# Side-chain chemistry at a minibinder interface with a Burkholderia ABC transporter-like protein

A surface that mixes arginines, aromatic rings and accessible backbone poses a problem of allocation: each binder side chain can pair with a charge, cover a nonpolar patch or form a hydrogen bond, but seldom all at once. Such a site, on an ABC transporter-like protein from Burkholderia, was the target for a 94-residue minibinder. All structures and outcomes described here were computed, not measured.

Target sequence: MELRGVGRRYGALDALAGLDLTIRAGETLGLIGPNGSGKSTTLGIVAGTLRPSAGSIRIDGADVTREPAWRRVAHGIAWTWQQPRVFTRLTVEANLAAGGRAAADAALAFAGLAHRRRALAATLTFSERRRLELARALTTRPRVLLVDEPASGLDEAEIAELRTRLAELRARGVAIVVVEHRIGFVAALAERIVVLENGRVLTEGTPSRVLADPAVQRAWLGGSAPSEPSAAPATPNETNASGTGPGARA

Starting binder: QGYKVLSVTMLNEDNKEVSSKELSDLLVQALNSEDNKEVDELAKKIGKIQKVDKFEIQMALGETKLILKRAAKGITAIPVILGDKEYMLVIVTQ

Predicted starting complex, target first:
């Protein structure tokens, strides 16, 4: 999926100002930035709920720029909601039935909910509902999965479980876009991070490169700055450890 | 295409029909249409009836169309969430 020169204007405000973005099969892309940076506008444009004011959008070479949300579903776009949406009056297994029995059994195993298969989804915890929603989204066989703040409301063990589930999707060739407001969450989930500021790309790269970027560190002063991935990816690439600004030579 | 929708009935959480004839007819038209403008207009009308944003209707229609393409002809029951409410669409196809 490719966004080329994508703009979105609300009167005099440019919510996006020439966004270039590539979303690749088998990749988890993290999209991060403060409120008003253009994250939600980017998601809306990818999902087809917002139309770009400028630029183009392509999926597998097909121009979808003016196609509505229901066509984006047909092109293999799926998403999860900020609050997990599951059918609470149905059993766990009935939530996954759309793909047939074999697909339902595979989706139960994927969600780690085979032991809960006959339980009503209303009895699930928030984390279990998130996993079930993610498994249910797979029943459309998506090429691109949009995931809005999936780490919200999860503890560290649950985030590690989510990371494992997203890695399994990537291994199947699913492109994943994760939106988070905390860089530590997106660094735990994504292979590549794009940082938005004022409707533009501030920087992009691997989690370790982005975390080491001085422009990112300044943007997070007094906020949810990533104080550690203690995983400190371990060795931020030594060439990037100099503290040089955005666009510095790698 | 693989299917033609003959009827749609929308049930609430208590399995009671909540679709009017107007809503049922709009859903039939939307699920049978492949015209972007026609589906957009139908989604607006359905959204007004259901008091739900048209884009949420479009997403539900897109997912329902995918399920129907894979389903055997006859009766298919498809759960949908519109706003904060859960429904069951009972769809007859040939």
């Amino acid at each position: 999926m490719e966004l080329r020169g994508v703009g979105r204007r609300y009167g005099a405000l440019d919510a996006l100002a020439g966004l270039d973005l590539t979303i690749r099969a088998g990749e988890t892309l993290g999209l991060i930035g403060p409120n008003g940076s253009g994250k939600s506008t980017t998601l809306g444009i990818v999902a087809g709920t917002l139309r770009p004011s400028a630029g183009s959008i392509r999926i597998d070479g097909a121009d979808v720029t003016r196609e509505p949300a229901w066509r984006r579903v047909a092109h293999g776009i799926a998403w999860t909601w900020q609050q997990p949406r599951v059918f609470t009056r149905l059993t766990v297994e009935a939530n996954l039935a759309a793909g047939g029995r074999a697909a339902a059994d595979a989706a139960l195993a994927f969600a780690g909910l085979a032991h809960r298969r006959r339980a009503l989804a209303a009895t699930l915890t928030f984390s279990e509902r998130r996993r079930l929603e993610l498994a249910r989204a797979l029943t459309t066989r998506p090429r691109v999965l949009l995931v809005d703040e999936p780490a919200s409301g999860l503890d560290e063990a649950e985030i590690a479980e989510l990371r494992t589930r997203l890695a399994e999707l990537r291994a199947r060739g699913v492109a994943i876009v994760v939106v988070e407001h905390r860089i530590g969450f997106v660094a735990a989930l994504a292979e590549r991070i794009v940082v938005l500021e004022n409707g533009r790309v501030l920087t992009e790269g691997t989690p370790s490169r982005v975390l080491a970027d001085p422009a990112v560190q300044r943007a997070w002063l007094g906020g949810s700055a990533p104080s550690e991935p203690s995983a400190a990816p371990a060795t931020p690439n030594e060439t990037n450890a100099s503290g040089t600004g955005p666009g510095a030579r790698a | 295409q693989g299917y033609k929708v003959l009827s749609v009935t929308m049930l609430n959480e208590d399995n009671k029909e909540v679709s009017s004839k107007e809503l049922s007819d709009l859903l039939v038209q939307a699920l049978n249409s492949e015209d972007n403008k026609e589906v957009d207009e139908l989604a607006k009308k359905i959204g007004k009836i259901q008091k739900v944003d048209k884009f949420e209707i479009q997403m539900a229609l897109g997912e329902t169309k995918l399920i129907l393409k894979r389903a055997a002809k006859g009766i298919t029951a498809i759960p949908v969430i519109l706003g904060d409410k859960e429904y069951m669409l009972v769809i007859v196809t040939q």

The binder's third helix lay across target W70, W79, W81 and T140, while its second and third strands met the target loop from R85 to L90. Each design added mutations to the best sequence so far, the incumbent, and was compared with it.

## 1. M10L/E86Q

With M10L/E86Q, the binder was predicted to bind more tightly than the starting design. Position 10, in the first strand, had no persistent target contact in either form. In the third strand, E86 had hydrogen-bonded to target T88; Q86 bonded to the backbone of both V86 and T88 and still lay against F87. An amide can donate as well as accept hydrogen bonds, which may suit this loop, although the mutations were not tested separately. Both were carried forward.

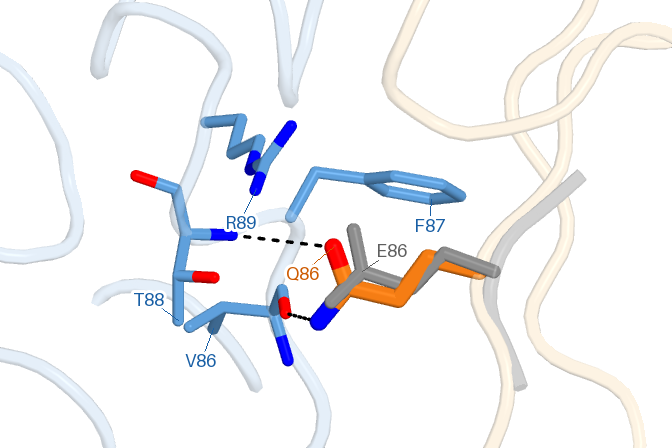
E86Q beside target V86, F87, T88 and R89, with the old side chain gray, the new one orange and target residues blue. The close-ups each come from a single predicted structure, whose polar contacts are dashed; the text goes by what most predictions agree on, which may be fewer bonds.

## 2. G2S/I67L

After G2S/I67L, the modelled binder held the target more tightly than the incumbent did. Loop position 2 stayed off the interface, and L67, in the third helix, rested on target A98 as isoleucine had. Elsewhere, binder R70 regained a backbone hydrogen bond to target T140 lost in design 1, and binder M88 reached target L90. Leucine favors helices and may have settled this segment. Both mutations were retained.

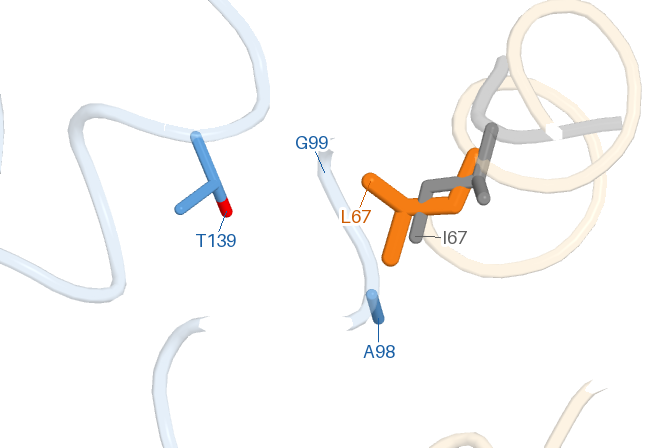
I67L near target A98, G99 and T139.

## 3. D14N/E63K

Evaluation of D14N/E63K predicted poorer binding. Binder loop residue D14 had formed a salt bridge with target R89, whereas neutral asparagine hardly reached it. In the third helix, K63 kept the contact with target T140 but brought positive charge near target R136. Either change could have been costly, and neither was kept.

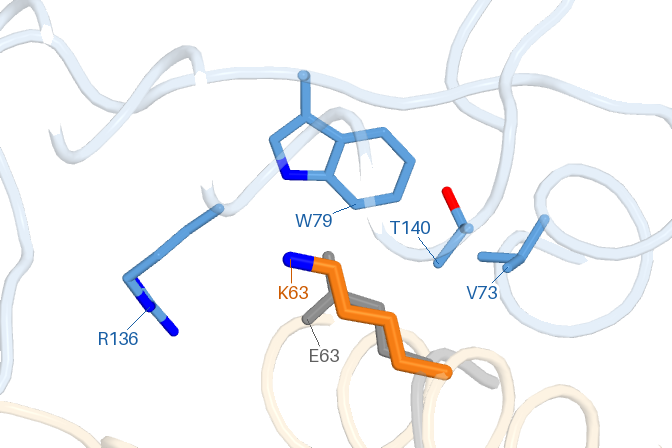
E63K among target V73, W79, R136 and T140.

## 4. D14E/L67N

Were the binder to adopt D14E/L67N, the expected result would be a loss of binding. Although glutamate preserved the charge, it lost the salt bridge and only grazed target R89. Polar N67 largely withdrew from target A98, whose methyl group offers an amide no hydrogen-bonding partner. The incumbent remained.

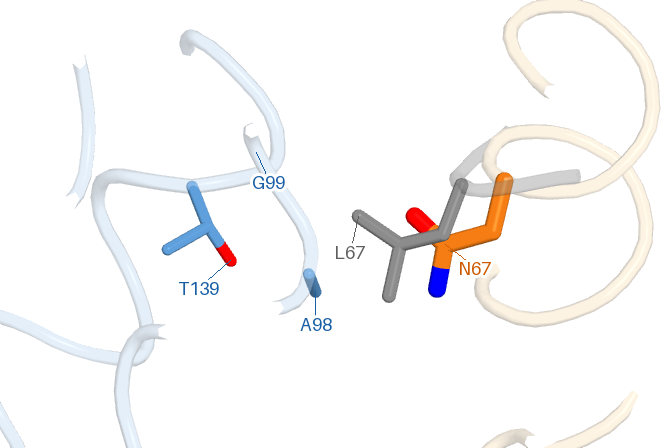
L67N beside target A98, G99 and T139.

## 5. D35E/E56K

The D35E/E56K variant was computed to associate less readily than the incumbent. Loop position 35 was marginal to target W70 with either acid. In the third helix, K56 still lay on target W81, but the salt bridge to R85 disappeared, as did the contact between binder I81 and target V86. Charge reversal beside an arginine was the likelier cause, and the pair was discarded.

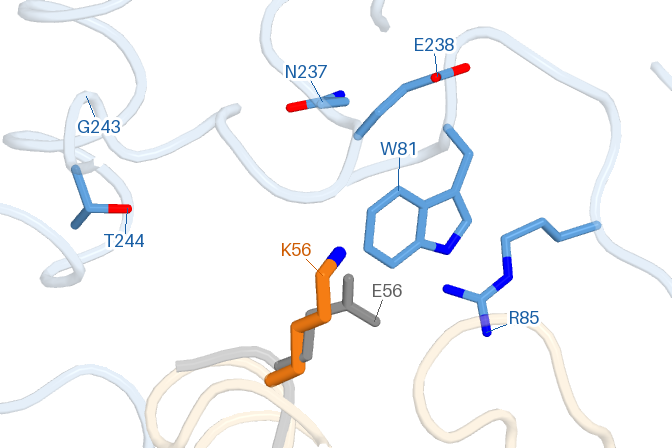
E56K with target W81, R85 and neighboring residues.

## 6. D14W/E63I/A77K

With D14W/E63I/A77K, the binder was predicted to bind more tightly. W14 exchanged the salt bridge for packing against target R89, a natural partner for an aromatic ring. I63 extended its contact from target T140 to V73, suggesting a preference for nonpolar carbon there. K77, in the second strand, only brushed target A98, and binder M88 left target L90. The individual contributions were unresolved, and all three mutations entered the incumbent.

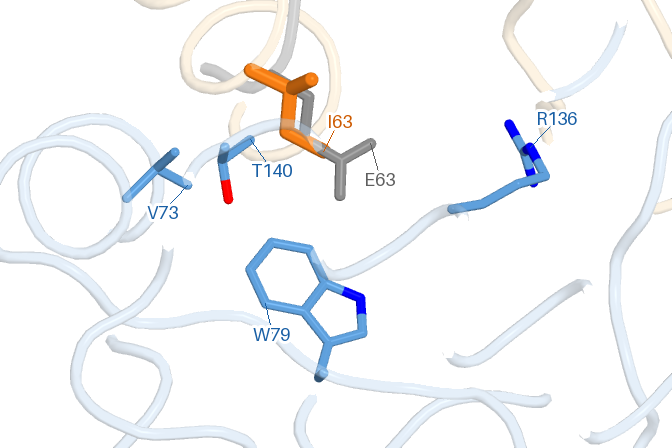
E63I amid target V73, W79, R136 and T140.

## 7. K77G/I81V/Q86Y

After K77G/I81V/Q86Y, the modelled hold on the target was far looser. G77 lost a marginal contact, and V81, in the second strand, traded target V86 for F87 while staying on R85. Y86 kept a backbone hydrogen bond to target V86 but lost the bonds that glutamine made to T88 in the incumbent. That loss plausibly mattered, though glycine could also have destabilized its strand. None was retained.

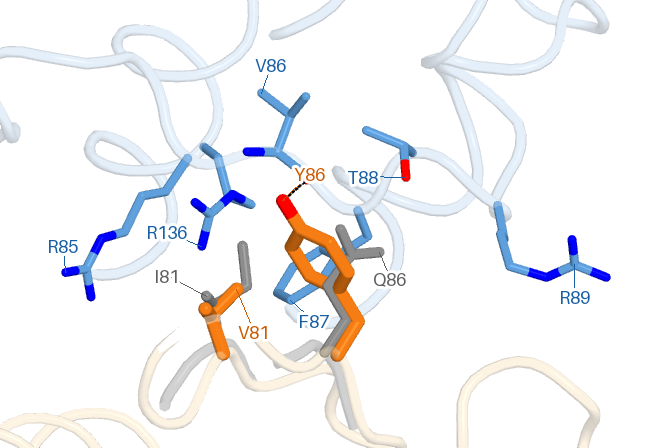
Q86Y and I81V along target R85, V86, F87, T88 and R89.

## 8. P79E/I81F

Evaluation of P79E/I81F predicted essentially unchanged binding. Both second-strand residues widened their reach: E79 added target L90 to F87, and F81 added F87 to R85 and V86. More contact thus brought no evident benefit, perhaps because placing a carboxylate against nonpolar groups offset it. The incumbent stood.

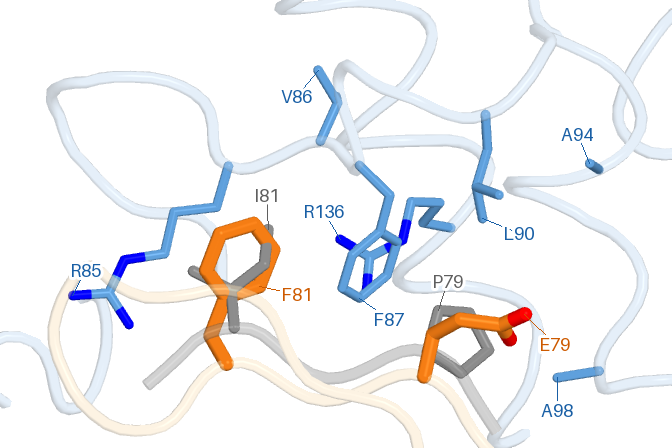
I81F and P79E near target R85, V86, F87 and L90.

## 9. E13R/Q58Y

Were the binder to take on E13R/Q58Y, a large loss of binding would be expected. Loop residue R13 preserved the packing and backbone hydrogen bond with target R89, though it brought like charges together. In the third helix, Y58 lay against target A69 and W70 but lacked glutamine's hydrogen bond to the A69 backbone. Either change might explain the result, and both were dropped.

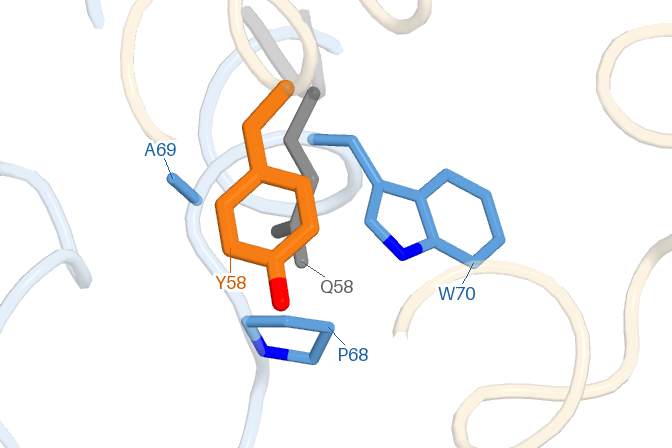
Q58Y against target P68, A69 and W70.

## 10. T64I/V80A

The T64I/V80A variant was computed to associate about as readily as the incumbent. Position 64, in the third helix, had no lasting target contact, and second-strand position 80 only skimmed target F87 with either residue. Binder E34 gained a contact with target W70, to no apparent effect. The mutations were not adopted.

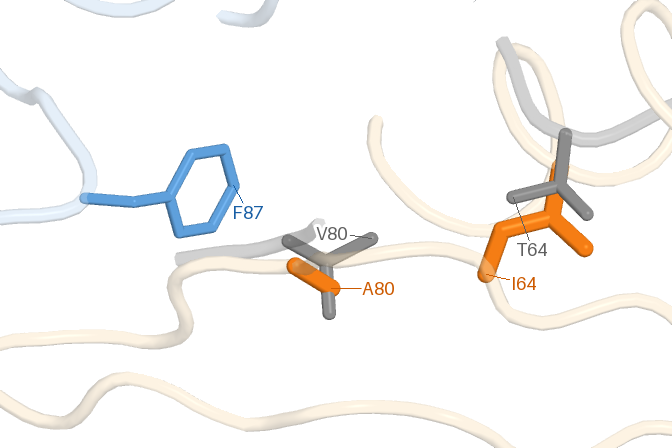
V80A and T64I, with target F87.

## 11. E34S/I63V

With E34S/I63V, the binder was predicted to bind much as the incumbent did. Loop residue S34 gave up the salt bridge to target R71 but kept the backbone hydrogen bond, and V63 still covered target V73 and T140. The ion pair therefore appeared dispensable, and a smaller branched side chain seemed sufficient at 63. The incumbent was kept.

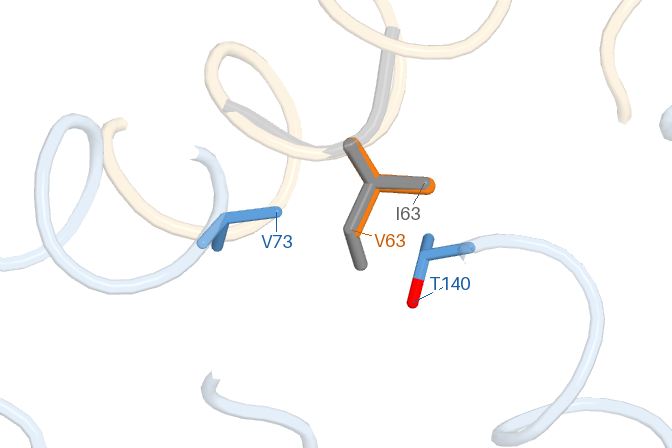
I63V beside target V73 and T140.

## 12. V80A/V92E

After V80A/V92E, the modelled binder held on about as tightly as the incumbent. A80 again sat at the fringe of target F87, and position 92, in the third strand, made no sustained contact even when charged. Neither mutation was carried forward.

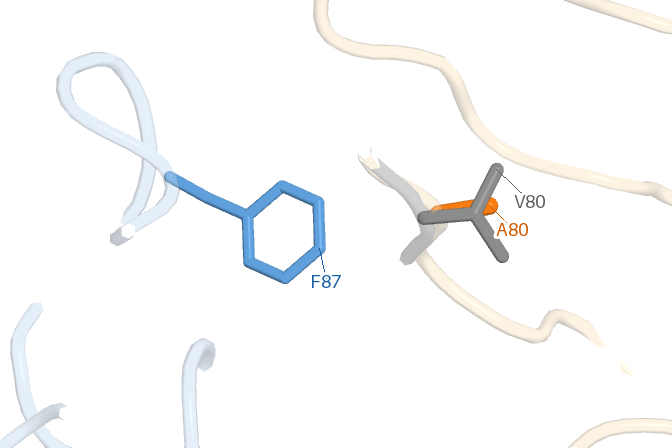
V80A near target F87.

## 13. E56Y/Q58F

Evaluation of E56Y/Q58F predicted much poorer binding. The rings lay against target W81 and W70, respectively, but the salt bridge to R85 and the hydrogen bond to the A69 backbone were gone. Binder I81 also lost target V86, and Q86 lost a hydrogen bond to T88. New contacts from binder F55 to target W79 and W81 did not compensate. As in designs 5 and 9, the original polar residues seemed preferable, and they were kept.

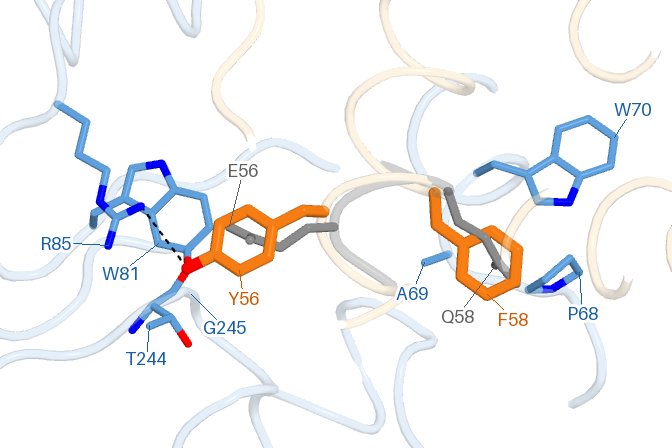
E56Y and Q58F with target A69, W70, W81 and R85.

## 14. L31I/V80A

Were the binder to acquire L31I/V80A, no appreciable change in binding would be expected. Position 31, in the first helix, stayed clear of the target, and A80 remained peripheral to target F87. Binder P79 picked up target A98 without evident benefit, so the incumbent was unchanged.

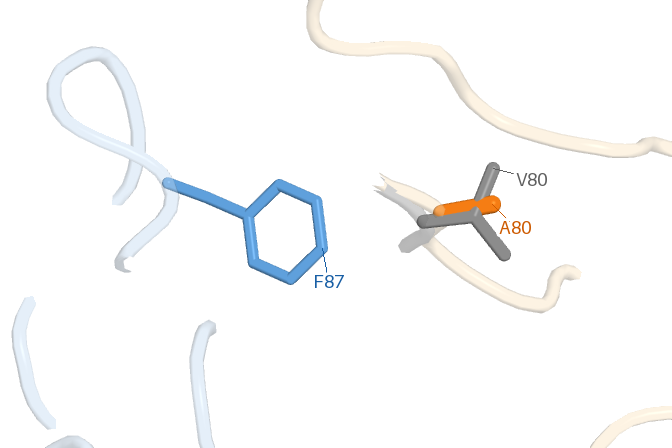
V80A alongside target F87.

## 15. F55Q/Y87K

The F55Q/Y87K variant was computed to associate roughly as readily as the incumbent. In the third helix, Q55 stayed on target T49 and added T244, suggesting that a ring was unnecessary there. Binder position 87, in the third strand, made only glancing contact with target F87 as either residue. The pair was not retained.

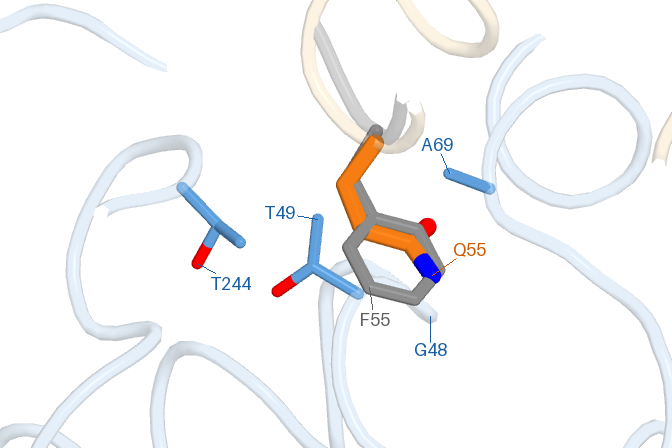
F55Q near target G48, T49, A69 and T244.

## 16. N36D/I81S/G83S

With N36D/I81S/G83S, the binder was predicted to bind far more loosely. In the second helix, D36 turned a hydrogen bond with target R71 into a salt bridge, and loop residue S83 preserved the backbone bond to target R85. However, S81 lost target V86, and binder Q86 lost a hydrogen bond to T88. A small polar residue at 81 may have undermined the fit to this loop, although serine could also have strained a conformation suited to G83. All were discarded.

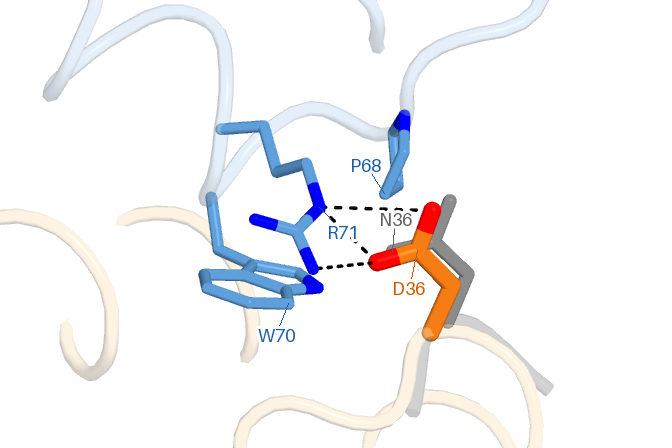
N36D beside target P68, W70 and R71.

## 17. F55L/Q86M

After F55L/Q86M, the modelled binder held the target far more loosely. L55 maintained the contact with target T49. M86 lay against target V86 and F87 but lost all of glutamine's hydrogen bonds, and binder E56 disengaged from target W81 and R85. Since position 55 had tolerated glutamine, methionine was the likelier cause. Neither mutation was kept.

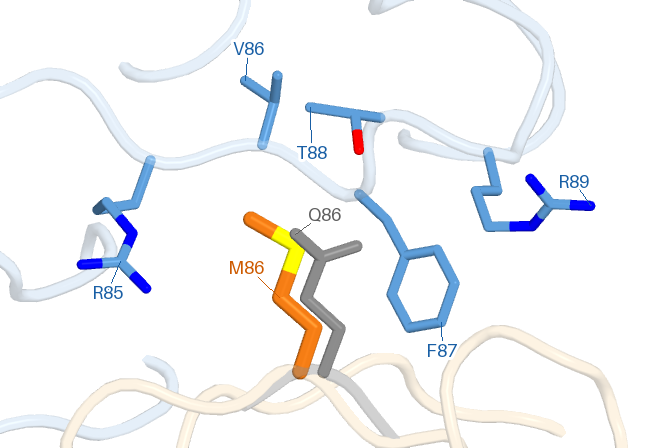
Q86M along target R85, V86, F87, T88 and R89.

## What the predictions favor

The best sequence was design 6, which carried G2S/M10L/D14W/E63I/I67L/A77K/E86Q. It was predicted to bind far better than the starting design, through a confidently modelled interface.

Final binder: QSYKVLSVTLLNEWNKEVSSKELSDLLVQALNSEDNKEVDELAKKIGKIQKVDKFEIQMALGITKLLLKRAAKGITKIPVILGDKQYMLVIVTQ

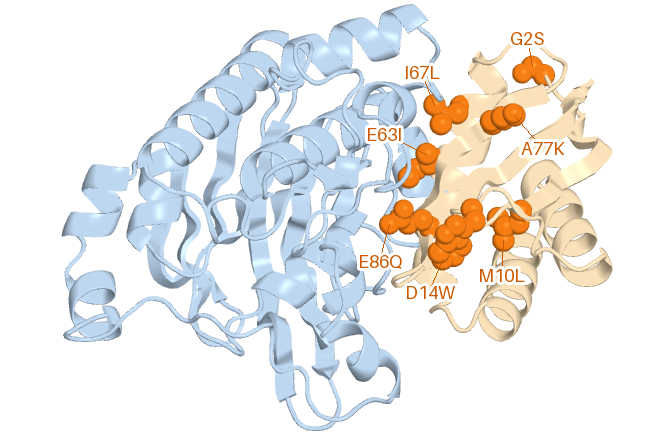
The final complex, with the target pale blue, the binder pale orange and side chains that differ from the start as orange spheres.

Because mutations were always combined, preferences at single positions remain inferences. The predictions favor polar anchors on the binder: glutamine at 86 to hydrogen-bond with target V86 and T88, glutamine at 58 for the backbone of target A69, and glutamate at 56 opposite target R85. Around these, they favor a sizeable nonpolar residue at 81 against the same target loop, isoleucine or valine at 63 against target V73 and T140, leucine at 67 near target A98, and tryptophan at 14 on target R89.

Binder positions 34 and 80 appeared tolerant, and extra packing alone did not reliably help. The changes to avoid are those that accompanied predicted losses: lysine at 56 or 63, arginine at 13, small polar residues at 67 or 81, and above all the exchange of a polar anchor for an aromatic or nonpolar side chain.